# Nanobody design review: an Enterobacterales tautomerase family protein

The target is a tautomerase family protein from Enterobacterales.

Target sequence: MPVFTVTLRSTGTLDKKRISAAIHAATITTGYPHNDLFQRFISLDDDSLYVDPTYPDLESPRSANFVLIEAVLSSGSPDARKHLLLESLVHELGLIGVDSNDLMVLFSEIDRLNSSFGGGRRASPVSMSQ

Starting nanobody, numbered sequentially along the chain: QVQLVESGGGLVQAGGSLRLSCAASGFIDNINWMGWYRQAPGKQRELVAAILKDGSIFYADFVKGRFTISRGNAKNTVYLQMNSLSVEDTAVYYCATMQKVPGSNRREFYWGQGTQVTVSS

Modelled complex:
Amino acid sequence: MPVFTVTLRSTGTLDKKRISAAIHAATITTGYPHNDLFQRFISLDDDSLYVDPTYPDLESPRSANFVLIEAVLSSGSPDARKHLLLESLVHELGLIGVDSNDLMVLFSEIDRLNSSFGGGRRASPVSMSQ
Amino acid sequence: QVQLVESGGGLVQAGGSLRLSCAASGFIDNINWMGWYRQAPGKQRELVAAILKDGSIFYADFVKGRFTISRGNAKNTVYLQMNSLSVEDTAVYYCATMQKVPGSNRREFYWGQGTQVTVSS
């Protein structure tokens, strides 16, 4: 179920299709179904995106290729799955040239019973594979 | 480079049990988790179970309580106890981890050669 929002600088050089494929590969490695593909991309001009170069703990500055990834997950996801997803995202994005210094990843959780994935139906209870 | 060696695969009848082992050796740096994946012929590789450095554990849904991942006394050894096996569990089982590439911000996947598990009816 992860729903990704990817925020990029409009002045960056990253290829959205490559980022999309990398994120999808990371979800597969983390045990999500192959057809669980929900991603959206936001490109922002400098006046709409302010990013500290090193806060809190980077040894070198972020670049114009800064990537913010926000993933909405179902509540009840084990910490181990979230940690593996994070490591897999860093790995797959690194393969396409996204420096880990430029990558910020945030997870939030939602209650599936209060959500609809379509058809006007509430989503089913959390699966162990989700 | 880290090297992962699996053992314990074999032929077993449905309902039976197997215990897989994986040992990491060679250059080991900053391993945060170890896990088991499997791949049946003509299918994509899928996660079975993972154990993190902090002891957190994750199982794929199809495990349904039948498998247990655990860490050995040596910190870089993991086991997969597989009980109540069925023919759908037939696959090559791979041990995997991620390790930081020296002098880089990149992390790489490292895989063993795999151990065959065959479940007959």
């Amino acid at each position: 179920m992860p729903v990704f929002t990817v925020t990029l600088r409009s002045t960056g050089t990253l290829d959205k299709k490559r980022i999309s494929a990398a994120i999808h590969a990371a979800t597969i490695t983390t045990g999500y179904p192959h057809n669980d593909l929900f991603q959206r991309f936001i490109s922002l001009d400098d006046d709409s995106l302010y990013v500290d170069p090193t806060y809190p703990d980077l040894e070198s500055p972020r670049s114009a290729n800064f990537v913010l990834i926000e993933a909405v997950l179902s509540s009840g996801s084990p910490d181990a799955r979230k940690h593996l997803l994070l490591e897999s995202l860093v790995h797959e994005l690194g393969l396409i040239g996204v420096d880990s210094n430029d990558l910020m990843v945030l997870f939030s959780e939602i209650d599936r019973l209060n959500s609809s994935f379509g058809g006007g139906r509430r989503a089913s209870p959390v699966s162990m594979s989700q | 480079q880290v090297q992962l060696v699996e053992s314990g695969g074999g032929l077993v009848q449905a309902g039976g049990s197997l215990r897989l082992s994986c040992a990491a050796s060679g250059f080991i740096d900053n391993i945060n988790w170890m896990g088991w994946y499997r791949q049946a012929p003509g299918k994509q590789r899928e996660l079975v179970a993972a154990i993190l450095k902090d002891g957190s554990i994750f199982y794929a849904d199809f495990v349904k309580g039948r498998f247990t991942i655990s860490r050995g006394n040596a910190k870089n050894t993991v086991y997969l106890q597989m009980n109540s096996l069925s023919v759908e569990d037939t696959a090559v089982y791979y041990c995997a981890t991620m390790q930081k590439v020296p002098g880089s911000n990149r992390r790489e996947f490292y895989w063993g050669q795999g151990t065959q598990v065959t479940v007959s009816s």

All structures and binding effects described here are computational predictions, not measurements.

## Variant 1: positions 32 and 107

Mutating asparagine 32 to threonine and arginine 107 to phenylalanine is a large predicted gain for binding over the starting design. In CDR1, Thr32 keeps the hydrogen bond to target Glu87 and adds packing against it. In CDR3, Phe107 gives up arginine's salt bridge to the same glutamate and instead lies against target Glu87 and Val90, preserving the backbone hydrogen bond to target His91.

Nearby, target Leu84 exchanges its contact with binder Leu47 for contacts with binder Ala50 and Leu52, and binder Phe58 loses touch with target Ala80. Covering nonpolar surface may be worth more here than the salt bridge, but neither mutation can be credited separately. Both are carried forward as the current lead.

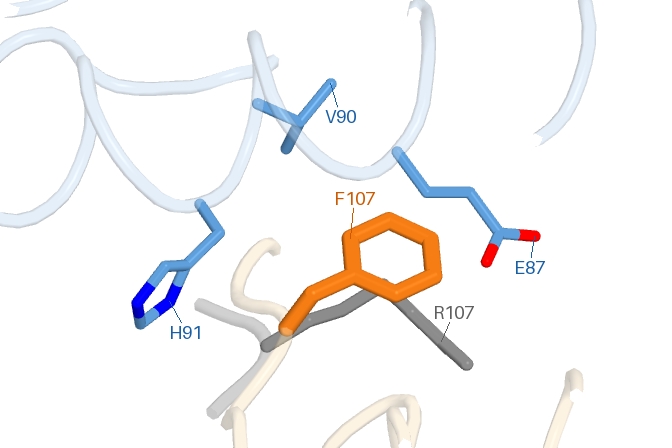
Arginine 107 to phenylalanine, with the old side chain in gray, the new one in orange, and target Glu87, Val90 and His91 in blue. In every panel, a dashed line is a polar contact in that particular model; a bond that most other predictions lack is treated as absent in the text.

## Variant 2: position 105

Predicted affinity with asparagine 105 to proline is severely compromised. Either residue at this CDR3 position makes a backbone hydrogen bond to target Ser100, so the contacts do not explain the loss. Proline's ring may restrict the loop unfavorably, and the current lead keeps Asn105.

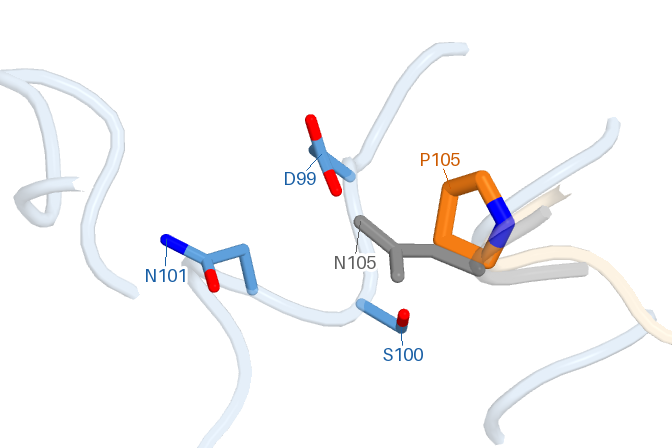
Asparagine 105 to proline, beside target Asp99, Ser100 and Asn101.

## Variant 3: position 108

After mutation of glutamate 108 to glutamine, modelled binding appears unchanged. This CDR3 residue only grazes target His91 in either form, which may be why removing its charge matters little. A hydrogen bond appears between binder Asp61 and the backbone of target Met128 without evident benefit. The mutation is not retained.

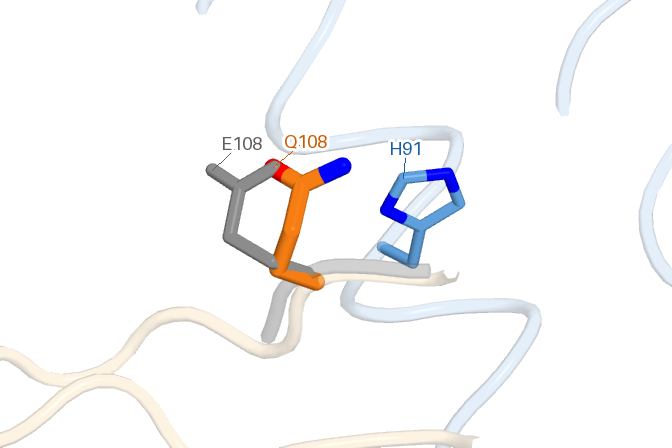
Glutamate 108 to glutamine, beside target His91.

## Variant 4: position 52

The expected effect of leucine 52 to tryptophan is to weaken binding. In CDR2, Leu52 nestles against Ala80, His83 and Leu84 on a target helix. Tryptophan reaches target Arg81 in place of His83, while binder Thr32 loses its packing against target Glu87 and binder Ala50 parts from target Leu84. The bulky indole may disturb how its neighbors sit along the helix. Leu52 stays.

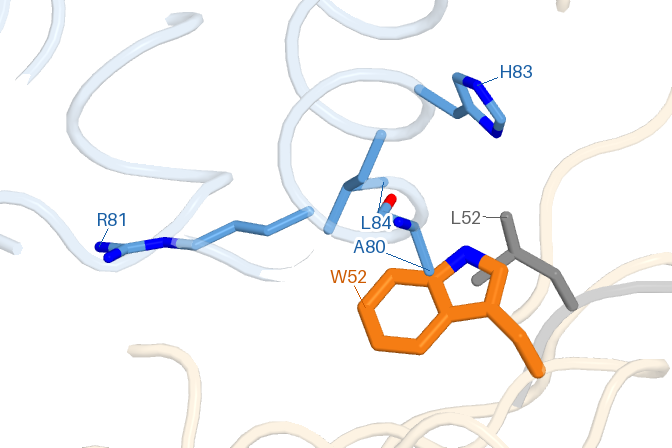
Leucine 52 to tryptophan, with target Ala80, Arg81, His83 and Leu84.

## Variant 5: positions 58 and 105

For phenylalanine 58 to tyrosine with asparagine 105 to serine, computed binding holds steady. In CDR2, Tyr58 preserves the ring's contacts with target Pro78 and Arg81, reaches Leu84, and adds a hydrogen bond to Arg81. Binder Ser105 keeps the backbone bond to target Ser100 and gains a hydrogen bond to target Asp99.

The new bonds may only repay the cost of taking polar groups out of water, or the mutations may offset each other. Neither is adopted.

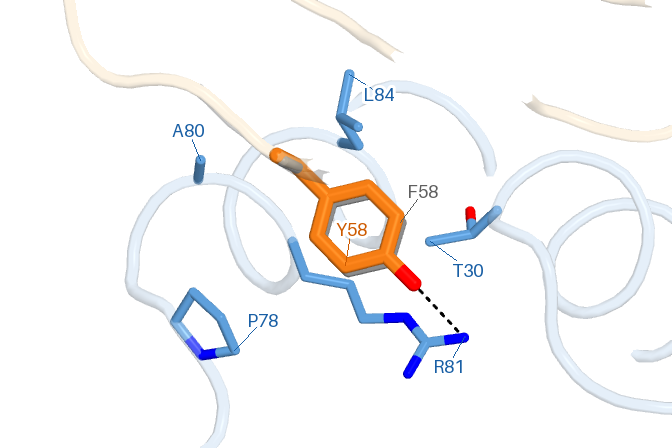
Phenylalanine 58 to tyrosine, among target Thr30, Pro78, Ala80, Arg81 and Leu84.

## Variant 6: positions 32 and 58

The calculations indicate that threonine 32 to histidine with phenylalanine 58 to tryptophan strongly disfavors complex formation. In the current lead, Thr32 hydrogen-bonds to target Glu87, and Phe58 rests against target Pro78 and Arg81. The variant cannot be placed reliably on the target, so its contacts are unknown. Both side chains grow, making crowding plausible at either site, and both mutations are dropped.

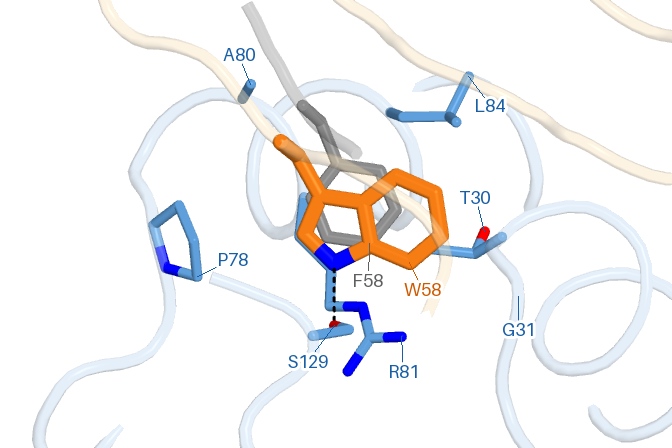
Phenylalanine 58 to tryptophan, with target residues including Pro78, Ala80, Arg81 and Leu84.

## Variant 7: positions 56 and 58

Serine 56 to aspartate with phenylalanine 58 to lysine is a large predicted loss for binding. These CDR2 mutations put charges where Ser56 brushes target Ala80 and Phe58 meets target Pro78 and Arg81. No dependable bound arrangement emerges. Lysine removes the aromatic surface and could repel the target arginine, although the aspartate may also contribute. The current lead stands.

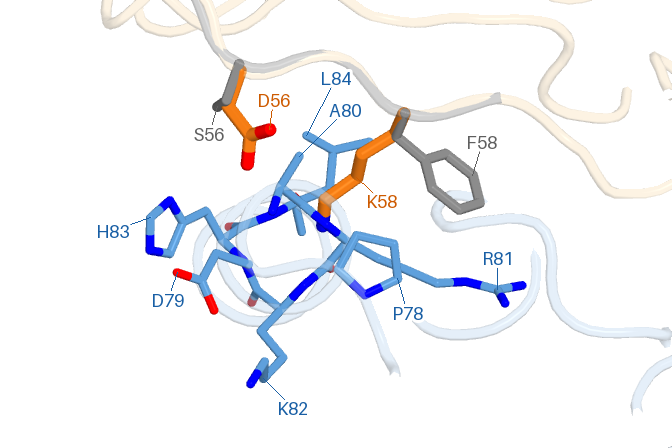
Serine 56 to aspartate and phenylalanine 58 to lysine, superimposed on the earlier design's pose near target Pro78, Ala80, Arg81 and Leu84.

## Variant 8: position 32

With threonine 32 to phenylalanine, predicted affinity is badly compromised. Phenylalanine's side chain cannot reproduce threonine's hydrogen bond to target Glu87, and the modelled complex is too uncertain to show what it does instead. A large, rigid ring may simply fit poorly at this CDR1 site. The current lead keeps Thr32.

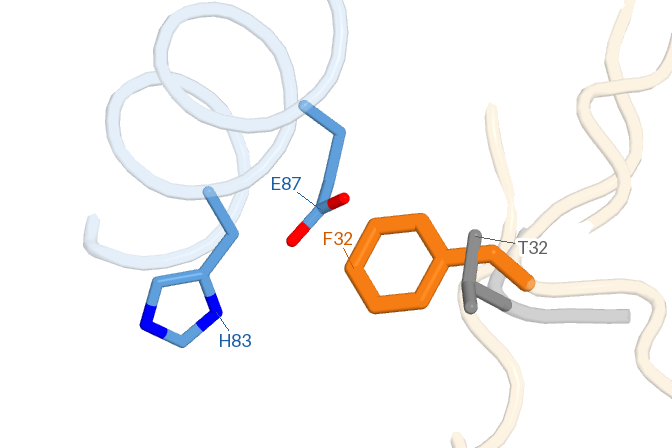
Threonine 32 to phenylalanine, beside target His83 and Glu87.

## Variant 9: positions 58 and 107

After phenylalanine 58 to glutamate and phenylalanine 107 to asparagine, computed binding appears greatly reduced. The mutations remove the CDR2 ring that meets target Pro78 and Arg81 and the CDR3 ring that covers target Glu87 and Val90. Lost nonpolar packing is a reasonable explanation, but there is no trustworthy geometry to confirm it, and the two effects cannot be separated. Both phenylalanines remain.

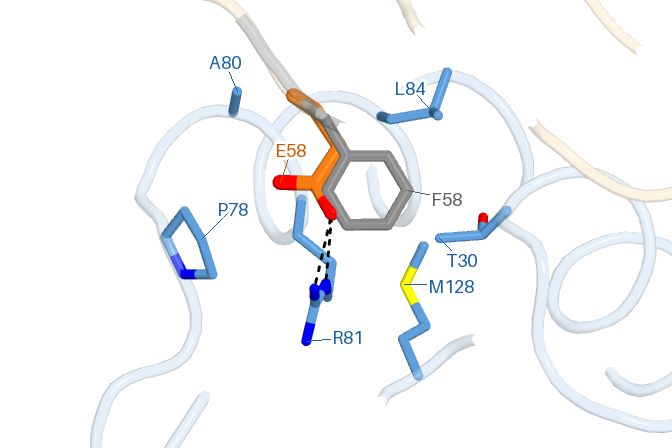
Phenylalanine 58 to glutamate, with target residues including Pro78, Arg81 and Leu84.

## Variant 10: positions 108 and 109

The predicted effect of glutamate 108 to valine with phenylalanine 109 to arginine is to strengthen binding. In CDR3, Arg109 retains phenylalanine's packing against target Thr29 and His91, and adds hydrogen bonds to target Thr29 and Ser88 and a salt bridge to target Glu92. Arginine seems suited to this mixed surface, since its long stem can pack while its charged tip reaches polar partners.

Binder Val108, like the glutamate, only skims target His91. Elsewhere, binder Phe58 gains contact with target Leu84, and binder Phe107 with target His91. The contacts suggest a role for the arginine, but this variant does not isolate it. Both mutations enter the current lead.

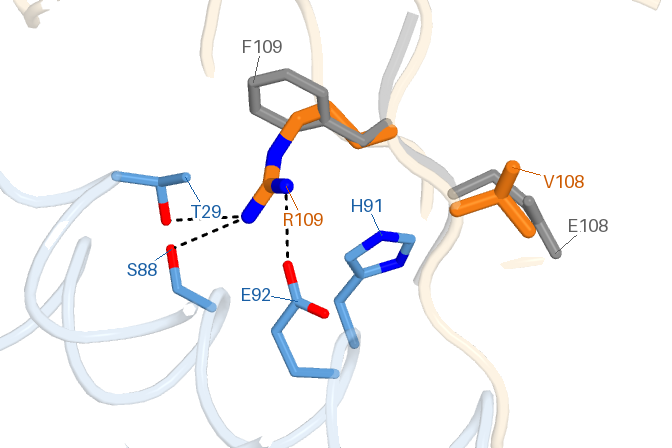
Glutamate 108 to valine and phenylalanine 109 to arginine, with target Thr29, Ser88, His91 and Glu92.

## Variant 11: position 58

For phenylalanine 58 to methionine, modelled binding is lower. Methionine touches target Arg81 and Leu84 just as the ring does, but the wider interface shifts. Binder Leu47 and Asp61 pick up target Gly31 and Ser129, respectively, while binder Asn105 loses a hydrogen bond to target Asp99 and binder Phe107 loses packing against target His91. A flat ring may seat the nanobody better than a flexible chain does. Phe58 is retained.

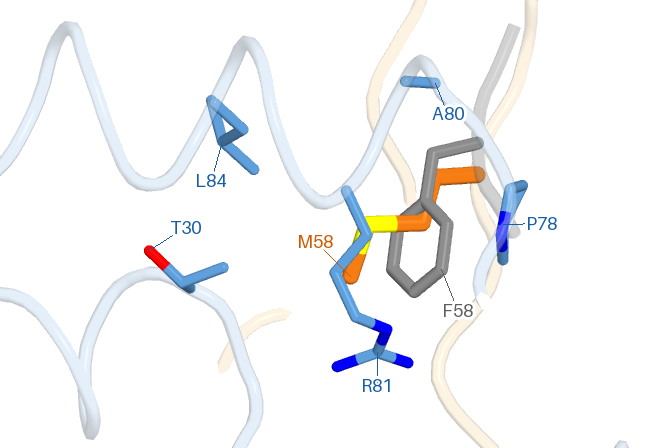
Phenylalanine 58 to methionine, among target Thr30, Pro78, Ala80, Arg81 and Leu84.

## Variant 12: position 32

The calculations indicate that threonine 32 to leucine favors complex formation. Leucine still lies against target Glu87 but gives up the hydrogen bond, so that bond appears dispensable. No new contact accounts for the gain. Leucine may cover the nonpolar stem of the glutamate better than threonine while fitting more readily than phenylalanine. This variant becomes the current lead.

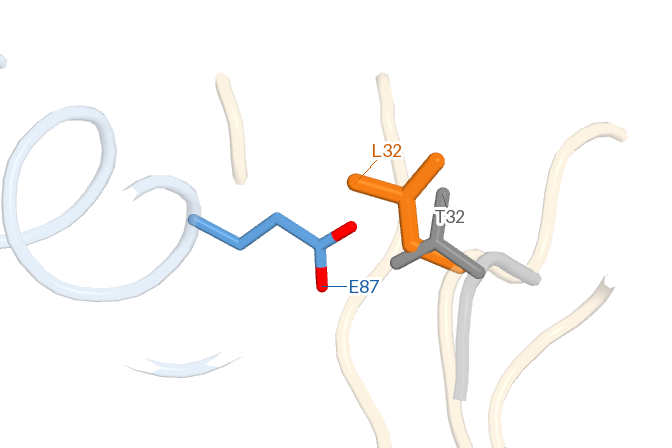
Threonine 32 to leucine, beside target Glu87.

## Variant 13: positions 98 and 105

Methionine 98 to isoleucine with asparagine 105 to serine is a large loss for predicted binding. In CDR3, Met98 leans on target His91, whereas the branched isoleucine meets target Glu87 instead. Binder Ser105 maintains the hydrogen bonds to target Asp99 and Ser100 but loses asparagine's packing against Asp99.

Serine is tolerated in variant 5, which casts some suspicion on the isoleucine. That variant has a different background and partner mutation, however, so the cause remains open. Neither mutation is kept.

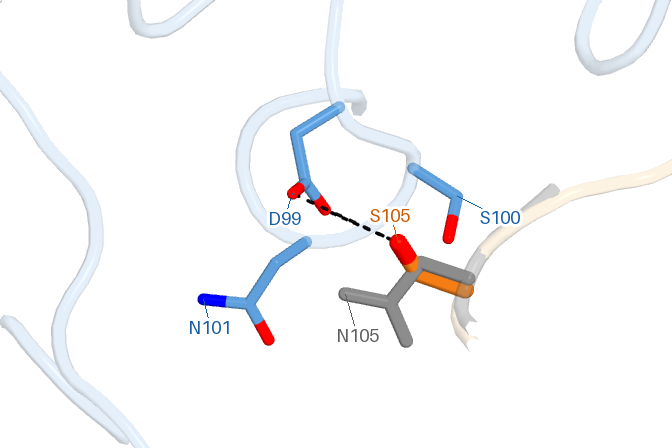
Asparagine 105 to serine, beside target Asp99, Ser100 and Asn101.

## Variant 14: position 108

Computed affinity with valine 108 to isoleucine is essentially unaltered. Both side chains make only glancing contact with target His91, so the extra carbon probably has little to bury itself against. The current lead keeps Val108.

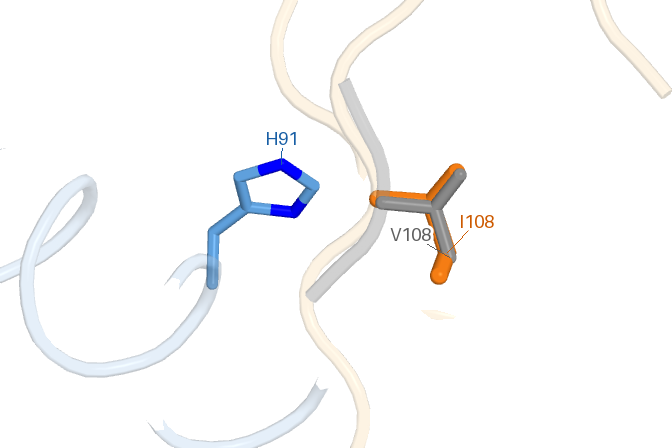
Valine 108 to isoleucine, beside target His91.

## Variant 15: position 50

After alanine 50 to phenylalanine, predicted binding appears sharply reduced. The small CDR2 alanine touches target Leu84, and the ring extends this to target Ala80, while binder Leu47 gains contact with target Gly31. However, binder Leu52 and Phe58 both lose hold of target Leu84. The added bulk seems to displace neighbors that already fit around that leucine, so Ala50 stays.

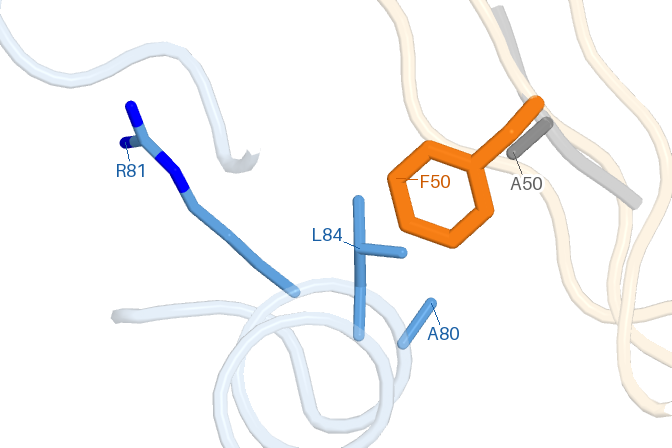
Alanine 50 to phenylalanine, with target Ala80, Arg81 and Leu84.

## Variant 16: position 58

The expected effect of phenylalanine 58 to aspartate is to weaken binding greatly. Aspartate forms a salt bridge with target Arg81 and touches target Ala80, and binder Tyr59 adds a backbone hydrogen bond to the same arginine. Yet the ring's contact with target Leu84 disappears. The new polar interactions probably cannot repay the lost packing and the cost of stripping water from a carboxylate. The mutation is dropped.

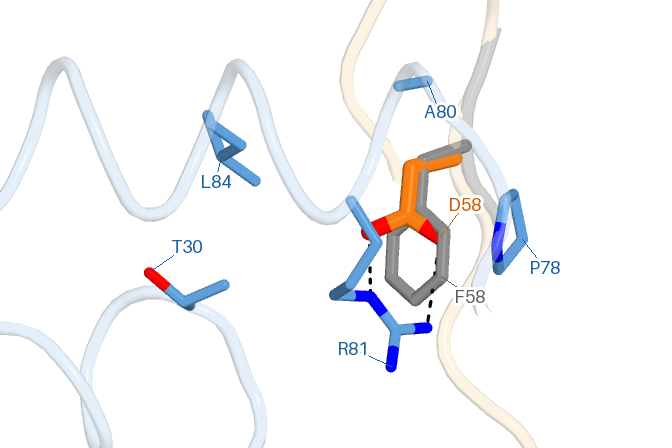
Phenylalanine 58 to aspartate, among target Thr30, Pro78, Ala80, Arg81 and Leu84.

## Variant 17: positions 32 and 109

For leucine 32 to asparagine with arginine 109 to threonine, modelled binding is far lower. The prediction settles on no reliable complex. Asparagine restores the starting polar residue where Leu32 rests against target Glu87, and threonine is probably too short to span target Thr29, Ser88 and Glu92 as Arg109 does. Either mutation could contribute, and neither is carried forward.

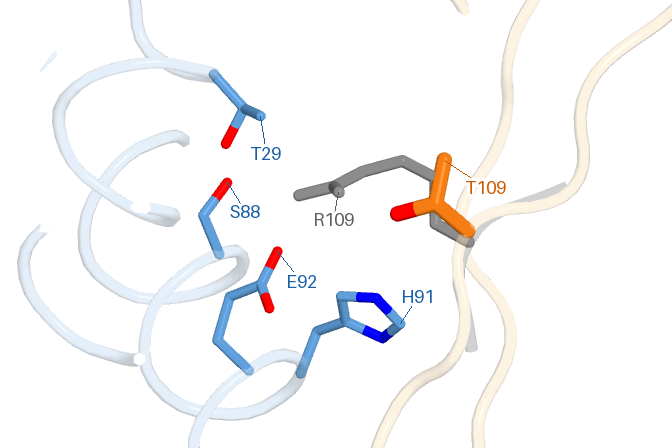
Arginine 109 to threonine, superimposed on the earlier design's pose with target Thr29, Ser88, His91 and Glu92.

## The final design

The best design overall is variant 12, which differs from the start at Leu32, Phe107, Val108 and Arg109. Its predicted binding is far better than the starting nanobody's, and its interface is modelled with confidence.

Final sequence: QVQLVESGGGLVQAGGSLRLSCAASGFIDNILWMGWYRQAPGKQRELVAAILKDGSIFYADFVKGRFTISRGNAKNTVYLQMNSLSVEDTAVYYCATMQKVPGSNRFVRYWGQGTQVTVSS

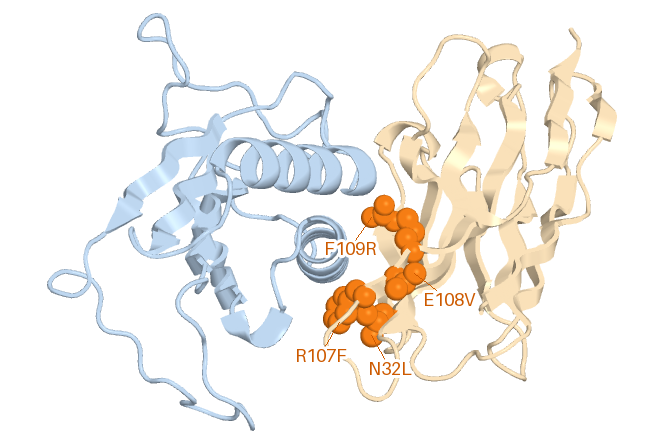
The whole final complex, with the target in pale blue, the binder in pale orange, and side chains that differ from the start as orange spheres.

## What this target wants from a binder

The predictions favor well-fitted, largely nonpolar side chains along the target helix that begins around Ala80. Near target Leu84, they prefer a small Ala50, a medium-sized Leu52 and an aromatic residue at binder position 58, where phenylalanine is retained and tyrosine appears tolerated. Near target Glu87, they favor an aliphatic Leu32, and the better designs carry Phe107, which extends across target Val90 and His91.

Polar contacts are favored where packing is preserved alongside them. Binder Arg109 lies against target Thr29 and His91 while reaching Ser88 and Glu92, and binder Asn105 engages target Asp99 and Ser100. Binder Met98 supports target His91, whereas position 108 accepts conservative changes. Binder Trp33 and framework Tyr37, Gln44 and Leu47 also contact the target, but their preferences are untested.

The predictions argue against aromatic bulk at binder positions 32, 50 and 52, proline at 105, and methionine or aspartate at 58. Other charged residues and tryptophan at 58, isoleucine at 98, asparagine at 107 and threonine at 109 are suspect, though each is seen only in a paired mutation. Overall, the predictions favor keeping the close fit around target Leu84 over adding a salt bridge or a larger side chain at its expense.